The target is a putative transcriptional regulator from Rhizobiaceae. Its binding site is a mostly helical surface bordered by strands, with a nonpolar patch ringed by polar and charged side chains.

Target sequence: MASPDKPEADEWKARVLHAFAHPNRLKILLMLHQGKQSVGMLARELGVSETTVLKHLVVLRTSNIIVMRREGKAVFYEMAAPEWGAFLTLALDIPMRSDSGR

The starting design is a 92-residue minibinder: MSKEEIAKEIYKKILILAEDLPKINPKLASLAFRIEDVLMNTDDPKEIRERFQKAWDNYEEKVKNNPEDYKNLMGHKKQFDEIMELLKELEQ

Modelled complex:
Amino acid sequence: MASPDKPEADEWKARVLHAFAHPNRLKILLMLHQGKQSVGMLARELGVSETTVLKHLVVLRTSNIIVMRREGKAVFYEMAAPEWGAFLTLALDIPMRSDSGR
Amino acid sequence: MSKEEIAKEIYKKILILAEDLPKINPKLASLAFRIEDVLMNTDDPKEIRERFQKAWDNYEEKVKNNPEDYKNLMGHKKQFDEIMELLKELEQ
Repeated sequence: MASPDKPEADEWKARVLHAFAHPNRLKILLMLHQGKQSVGMLARELGVSETTVLKHLVVLRTSNIIVMRREGKAVFYEMAAPEWGAFLTLALDIPMRSDSGR
Repeated sequence: MSKEEIAKEIYKKILILAEDLPKINPKLASLAFRIEDVLMNTDDPKEIRERFQKAWDNYEEKVKNNPEDYKNLMGHKKQFDEIMELLKELEQ
């Protein structure tokens, strides 16, 4: 029996939103929007371990936001589609809340 | 190998598996999503290993009556077993 409300689609949308919901993943996506990156490049820029980067890349890859690209022995990651760049731009335009006492 | 090196190797192997499984079969893409759910909910290597094994067994059962899908899943069995062994090593 197929669900007419497409519960699988709603789970997918939630998973995608969850994939964006981390400061390090947003920064990773910004770097990937600029061009392909290796794990080492990402770890260096974020100031975290490669293991931490790899954990974030699992989340982004399983949500189909990024893809792996093998070039010889080297492994790089990049945005899976330009539409993710547009979505990222919208997400980053959300105003920060003021800490000045309000 | 240090625990950090073991963990790095585990996640590298998981990324390779997550890249390859969806290309073969949409049902195998669901296994990759289950793997991600586990990693988002726990960092305990024993819990990760137990939940990965359960997910693998469930998808093996799901595809056993389709010979091409079963063959494609079993083509990744060695990599899955390597991840399981590294997780056991990390549990120490």

Every structure and every effect on binding here is a computer prediction, not a measurement. Each round mutates the binder, working from the best design so far, and is judged against that design.

Q: In the binder, Glu4 on helix 1 hydrogen-bonds to target Thr51, and Phe33 on helix 2 rests against target Trp12, Arg15 and Thr62. Is the effect of Glu4 to Leu with Phe33 to Tyr on affinity positive, negative, or null?

A: Negative, by prediction, so the starting design stays. The variant cannot be placed reliably on the target. Leucine cannot make the hydrogen bond and tyrosine adds a hydroxyl to accommodate, so either could be responsible.

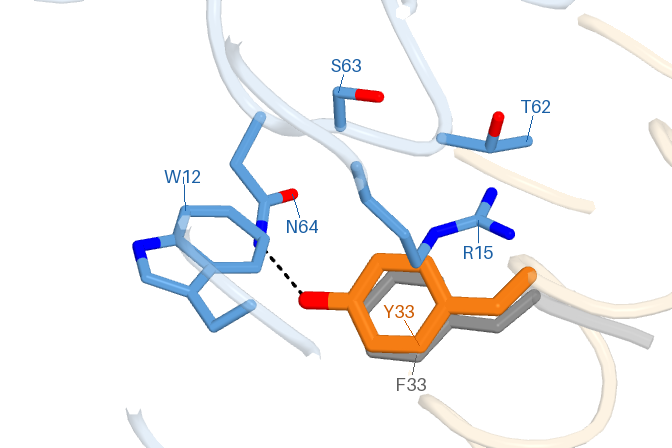
Phe33 to Tyr is shown with the old side chain gray, the new one orange, and target residues, including Trp12, Arg15 and Thr62, blue. These views use one predicted model apiece and draw its polar contacts as dashes; the description keeps to bonds found in a majority of the models.

Q: Binder Leu15, on helix 1, nestles among target Leu57, Val58, Arg61 and Tyr77. Does Leu15 to Phe, together with Phe33 to Met beside target Trp12, Arg15 and Thr62, improve complementarity?

A: No, predicted binding is about the same, and neither mutation is kept. Phe15 additionally reaches target Ile66 and Met68, while Met33 touches only Arg15, with a backbone hydrogen bond. A gain may offset a loss, or both changes may matter little.

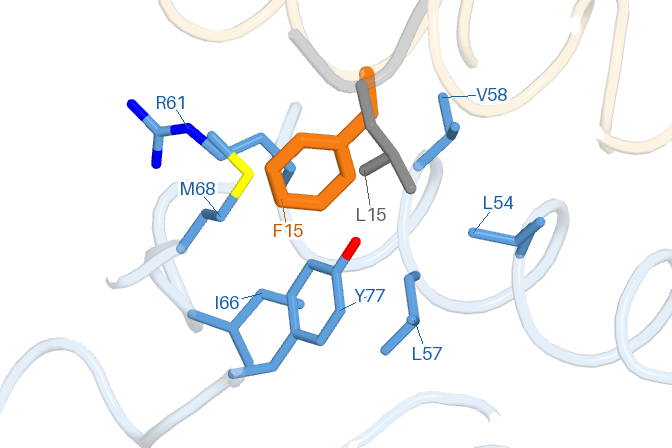
Leu15 to Phe is shown among target Leu57, Val58, Arg61, Ile66, Met68 and Tyr77.

Q: Binder Ala18, on helix 1, grazes target Arg61 and Thr62, while Met40, on helix 2, lies against target His18 and Val59. Would Ala18 to Tyr with Met40 to Glu disrupt binding?

A: No, the pair is predicted to enhance binding, and both are carried forward. Tyr18 presses against target Arg61 and Thr62 and hydrogen-bonds to Asn64, while Glu40 has no lasting contact. The ring plausibly fills space that alanine left open, though its contribution is not isolated.

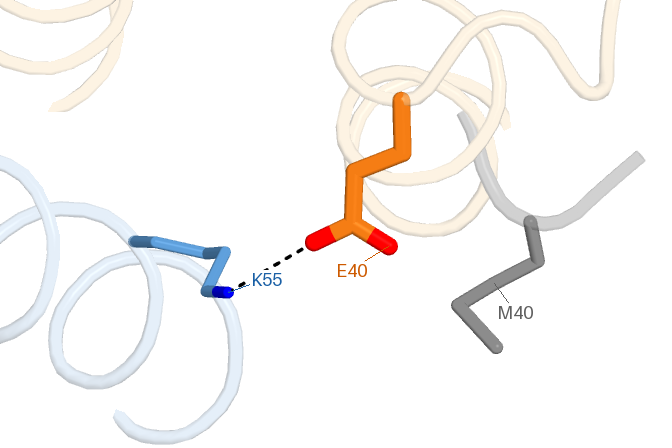
Met40 to Glu is shown with target Lys55.

Q: Binder Tyr11, on helix 1, spans target Thr51, Leu54, Lys55 and Val58. Further along, binder Glu19 forms a salt bridge with target Arg61 and touches Met68. Is a variant with Tyr11 to Gln and Glu19 to Gly expected to keep, gain or lose binding?

A: Likely to lose a great deal, so it is set aside. No dependable bound structure emerges. Removing both a broad ring and a charge pair probably costs contact, and glycine may also loosen the helix.

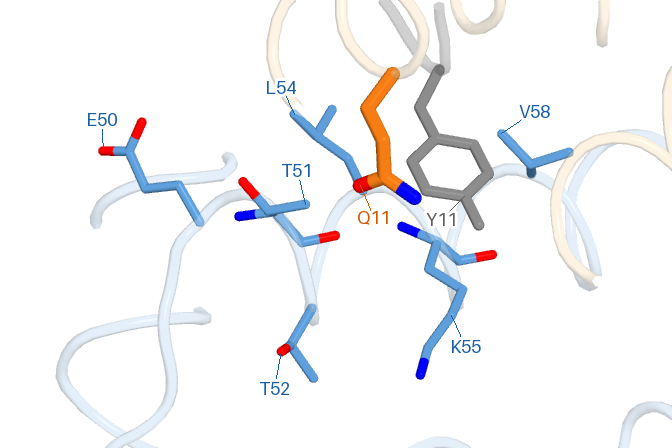
Tyr11 to Gln is overlaid on the earlier complex beside target Thr51, Leu54, Lys55 and Val58.

Q: Glu19 to Trp replaces the partner of target Arg61 and Met68, and Ala29 to Asp alters a helix 2 residue touching target Thr62. Is the effect on affinity positive, negative, or null?

A: The computed effect is negative, and both are dropped. The variant's position is uncertain. Tryptophan cannot preserve the salt bridge, and aspartate may bring a poorly compensated charge to the interface.

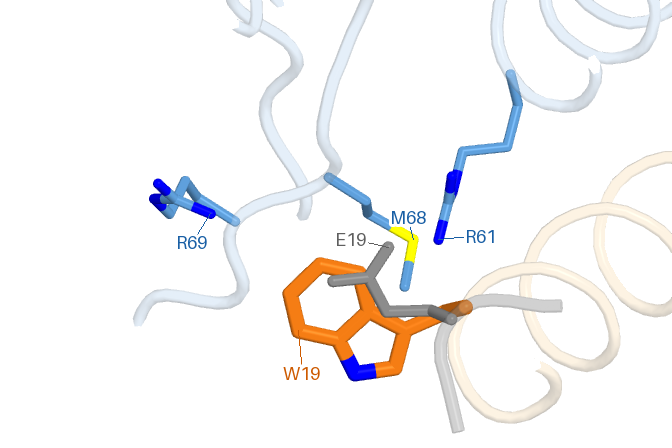
Glu19 to Trp is shown near target Arg61, Met68 and Arg69.

Q: In the best design so far, Glu4 touches target Thr51 and Phe33 leans on target Arg15. Does Glu4 to Phe with Phe33 to Leu improve the fit?

A: No, modelled binding worsens, and neither is retained. Phe4 only brushes target Thr51, and Leu33 meets Val59 instead of Arg15. Threonine may prefer a polar partner, and arginine an aromatic face.

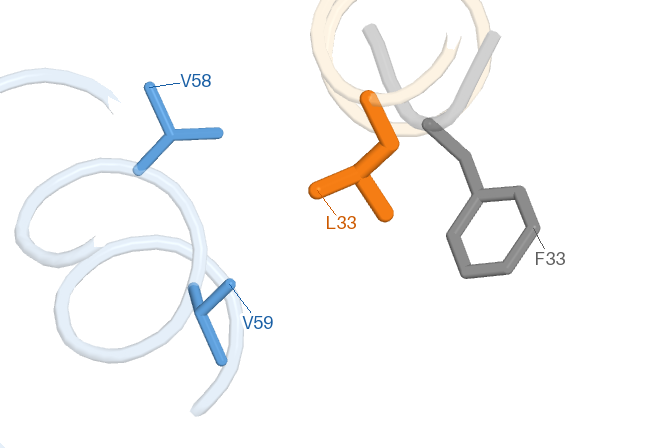
Phe33 to Leu is shown with target Val58 and Val59.

Q: Binder Leu15 sits among target Leu57, Val58, Arg61 and Tyr77, while its neighbor Ile16 skims target Met68 and Arg70. Would Leu15 to Lys with Ile16 to Tyr disrupt binding?

A: Yes, severe disruption is predicted, and the pair is discarded. There is no trustworthy complex to inspect. A positive charge in a nonpolar patch beside an arginine is a likely problem, although the bulky tyrosine may contribute.

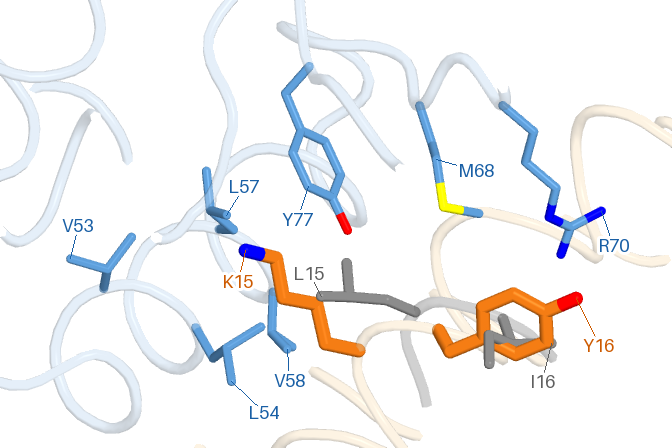
Leu15 to Lys and Ile16 to Tyr are overlaid on the earlier complex near target Leu57, Val58, Met68, Arg70 and Tyr77.

Q: Binder Tyr11 covers target Thr51, Leu54, Lys55 and Val58, and Glu36, on binder helix 2, currently forms a salt bridge with that lysine. Should Tyr11 to Val with Glu36 to Leu keep, gain or lose binding?

A: A large loss is expected, so the best design so far stands. Its variant finds no convincing placement. Valine is short and a weak helix former, and leucine has no charge, so both contacts with target Lys55 may suffer.

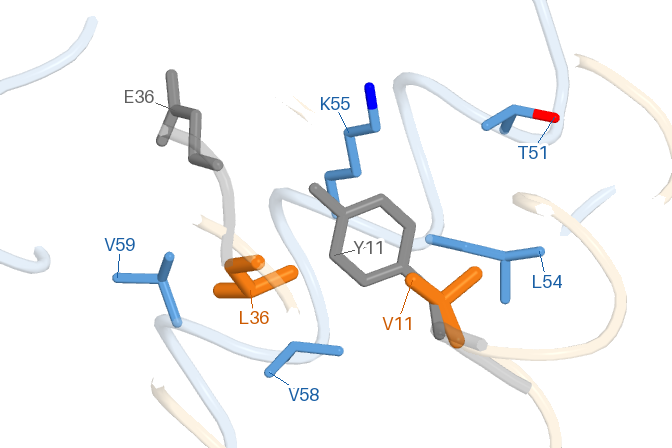
Tyr11 to Val and Glu36 to Leu are shown with target Thr51, Leu54, Lys55, Val58 and Val59.

Q: Binder Lys12, on helix 1, lies along target Leu54, while binder Tyr18 contacts target Arg61, Thr62 and Asn64. Is the effect of Lys12 to Phe with Tyr18 to Ser on affinity positive, negative, or null?

A: Negative in the prediction, and neither is adopted. Phe12 scarcely reaches target Leu54 and Tyr77, and Ser18 only grazes Val58 and Thr62. Binder Tyr11 also loses target Val58. Thinner packing and a lost hydrogen bond, with little in return, probably explain the decline.

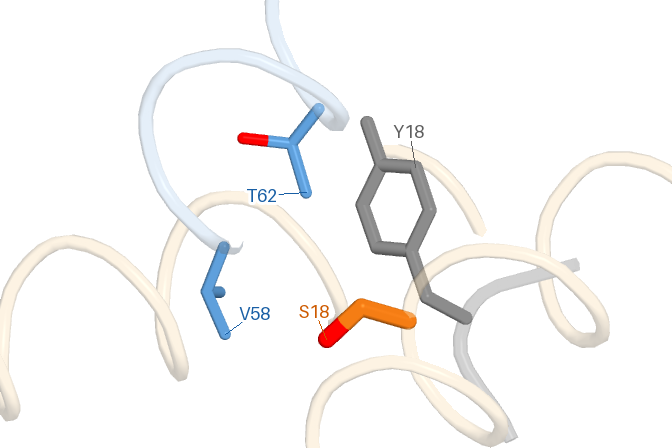
Tyr18 to Ser is shown beside target Val58 and Thr62.

Q: Tyr11 to Met replaces the ring over target Thr51, Leu54, Lys55 and Val58, and Glu19 to Asp shortens the acid that meets target Arg61 and Met68. Does this improve complementarity?

A: No, binding is predicted to worsen, and both are left behind. The new contacts cannot be assigned with confidence. Methionine can still pack and aspartate is still negative, which suggests that shape or reach matters at one or both positions.

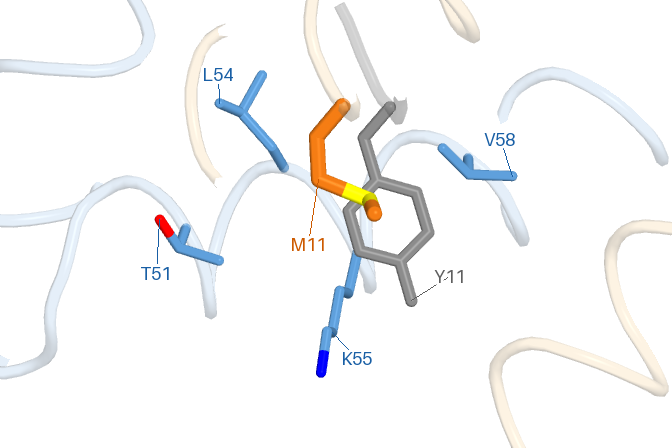
Tyr11 to Met is shown with target Thr51, Leu54, Lys55 and Val58.

Q: On binder helix 2, Ala32 lightly touches target Val58 and Thr62, and Asn41 has no consistent target partner. Would Ala32 to Leu with Asn41 to Glu disrupt binding?

A: No, predicted binding is greatly enhanced, and both are kept. Leu32 only brushes target Thr62 and Glu41 has no steady partner, so their own contacts do not explain the gain. Elsewhere, binder Pro26 picks up target Glu8, and binder Phe33 gains target Glu11 and Trp12, perhaps because helix 2 seats differently.

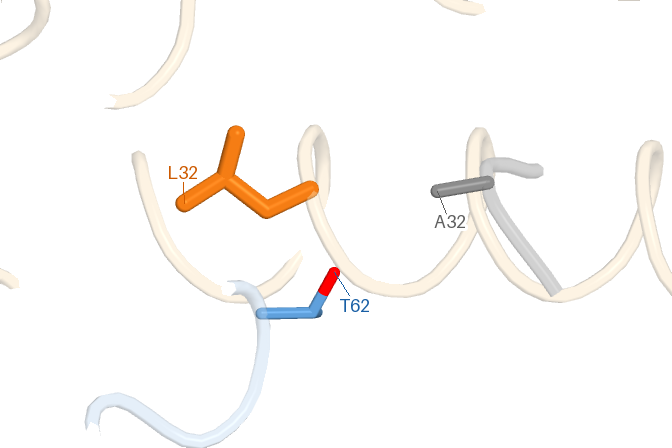
Ala32 to Leu is shown beside target Thr62.

Q: Binder Glu36 now forms a salt bridge with target Arg15 and touches Val59 and Thr62. Binder Asp43, in a loop, pairs with target Lys55. Is Glu36 to Gln with Asp43 to Glu expected to keep, gain or lose binding?

A: Likely to gain binding, and this becomes the best design so far. Gln36 hydrogen-bonds to target Arg15 and retains the packing, Glu43 preserves the salt bridge, and binder Glu40 now touches target Val59. A neutral amide may sit more comfortably among the binder's nearby acids, or the longer Glu43 may pair more easily.

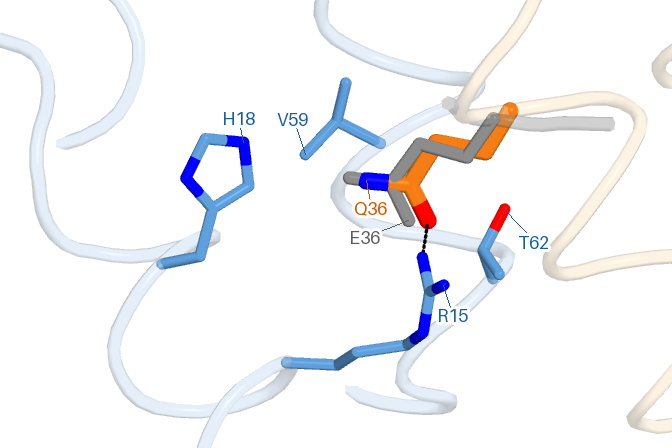
Glu36 to Gln is shown with target Arg15, His18, Val59 and Thr62.

Q: Binder Leu15 contacts target Leu57, Val58 and Arg61. Binder Tyr18 rests on target Val58, Arg61 and Thr62, hydrogen-bonding to the threonine. Is the effect of Leu15 to Arg with Tyr18 to Trp on affinity positive, negative, or null?

A: Strongly negative, as computed, and the pair is rejected. No reliable binding arrangement appears. As with lysine, a positive charge at position 15 probably suits this patch poorly, though tryptophan could also crowd the interface.

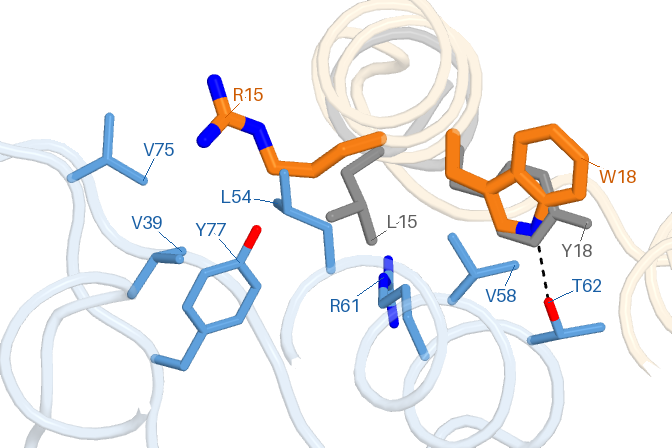
Leu15 to Arg and Tyr18 to Trp are shown near target Leu54, Val58, Arg61, Thr62 and Tyr77.

Q: Binder Glu4 hydrogen-bonds to target Thr51, and binder Gln36 does so to target Arg15 while touching Val59 and Thr62. Does Glu4 to Lys with Gln36 to Val improve complementarity?

A: No, modelled binding weakens, and neither is kept. Lys4 hardly reaches target Thr51, and Val36 retains only Thr62. The loss of both hydrogen bonds is a plausible cause.

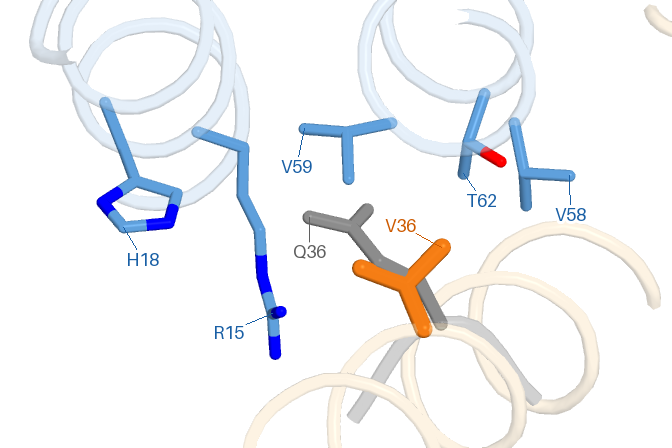
Gln36 to Val is shown with target Arg15, His18, Val58, Val59 and Thr62.

Q: Binder Leu15 lies against target Leu57, Val58 and Arg61, while binder Glu19 pairs with Arg61 and hydrogen-bonds to the backbone of target Met68. Would Leu15 to Phe with Glu19 to Asp disrupt binding?

A: Yes, predicted binding falls sharply, and both are dropped. Phe15 adds target Ile66, Met68 and Tyr77, while Asp19 keeps the salt bridge but loses Met68. Binder Gln36 also loses its bond to target Arg15. Since Phe15 was tolerated earlier, suspicion falls on the shorter acid, though the background and companion mutation differ.

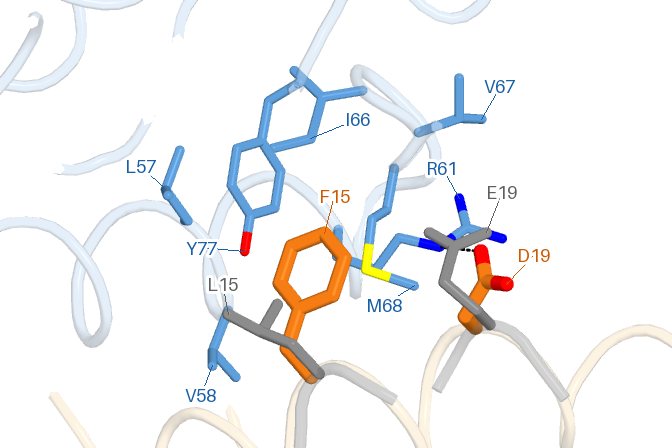
Leu15 to Phe and Glu19 to Asp are shown with target Leu57, Val58, Arg61, Ile66, Met68 and Tyr77.

Q: Binder Tyr18 touches target Val58 and Arg61 and hydrogen-bonds to Thr62, while binder Ala29 now has no stable target contact. Should Tyr18 to Ala with Ala29 to Gln keep, gain or lose binding?

A: A gain is expected, and both are carried forward. Ala18 only skims target Arg61 and Thr62, but Gln29 lies against target Trp12 and hydrogen-bonds to the Thr62 backbone. Binder Gln36 also gains a bond to that threonine. These helix 2 contacts may more than replace the ring's contribution.

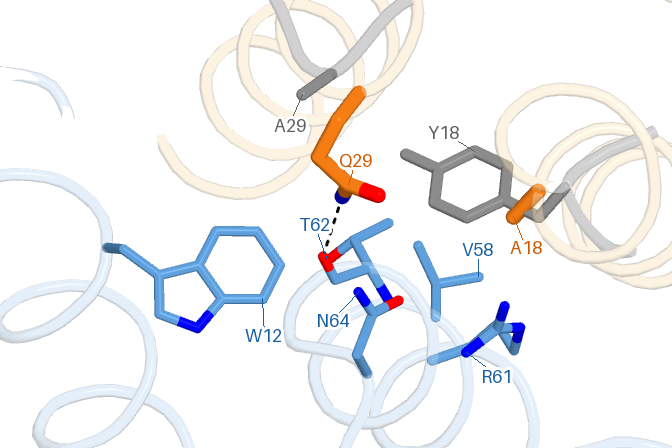
Tyr18 to Ala and Ala29 to Gln are shown with target Trp12, Val58, Arg61, Thr62 and Asn64.

That round gives the best design overall: MSKEEIAKEIYKKILILAEDLPKINPKLQSLLFRIQDVLEETEDPKEIRERFQKAWDNYEEKVKNNPEDYKNLMGHKKQFDEIMELLKELEQ

It carries Ala29 to Gln, Ala32 to Leu, Glu36 to Gln, Met40 to Glu, Asn41 to Glu and Asp43 to Glu, with position 18 back at alanine. Its interface is modelled with confidence, and its predicted binding is far better than at the start.

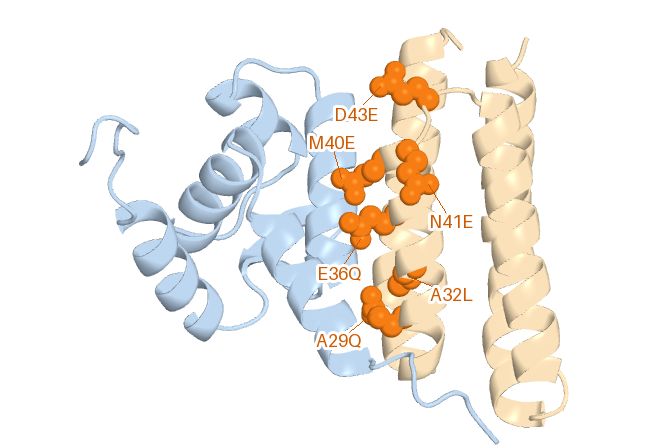
The final complex is shown with the target pale blue, the binder pale orange, and side chains that differ from the start as orange spheres.

Because mutations came in pairs, what this target wants at each position remains an inference. On binder helix 1, the predictions favor an aromatic Tyr11 and nonpolar Ile14 and Leu15 over the patch formed by target Leu54, Leu57 and Val58. Polar contacts flank them: binder Glu4 with target Thr51, binder Lys8 with target Glu50, and binder Glu19, long enough to reach both target Arg61 and the Met68 backbone. Position 18 can be small when Gln29 is present.

On helix 2, they favor glutamines at 29 and 36 bonding to target Thr62, and Phe33 against target Glu11, Trp12 and Arg15. Binder Arg34, Asp37 and Glu40 meet target Glu11, Arg15 and His18, respectively. Leu32 and Glu41 are favored together despite little direct contact. The predictions argue against a positive charge at 15, losing the ring at 11, shortening or removing the acid at 19, and nonpolar replacements at 4 or 36.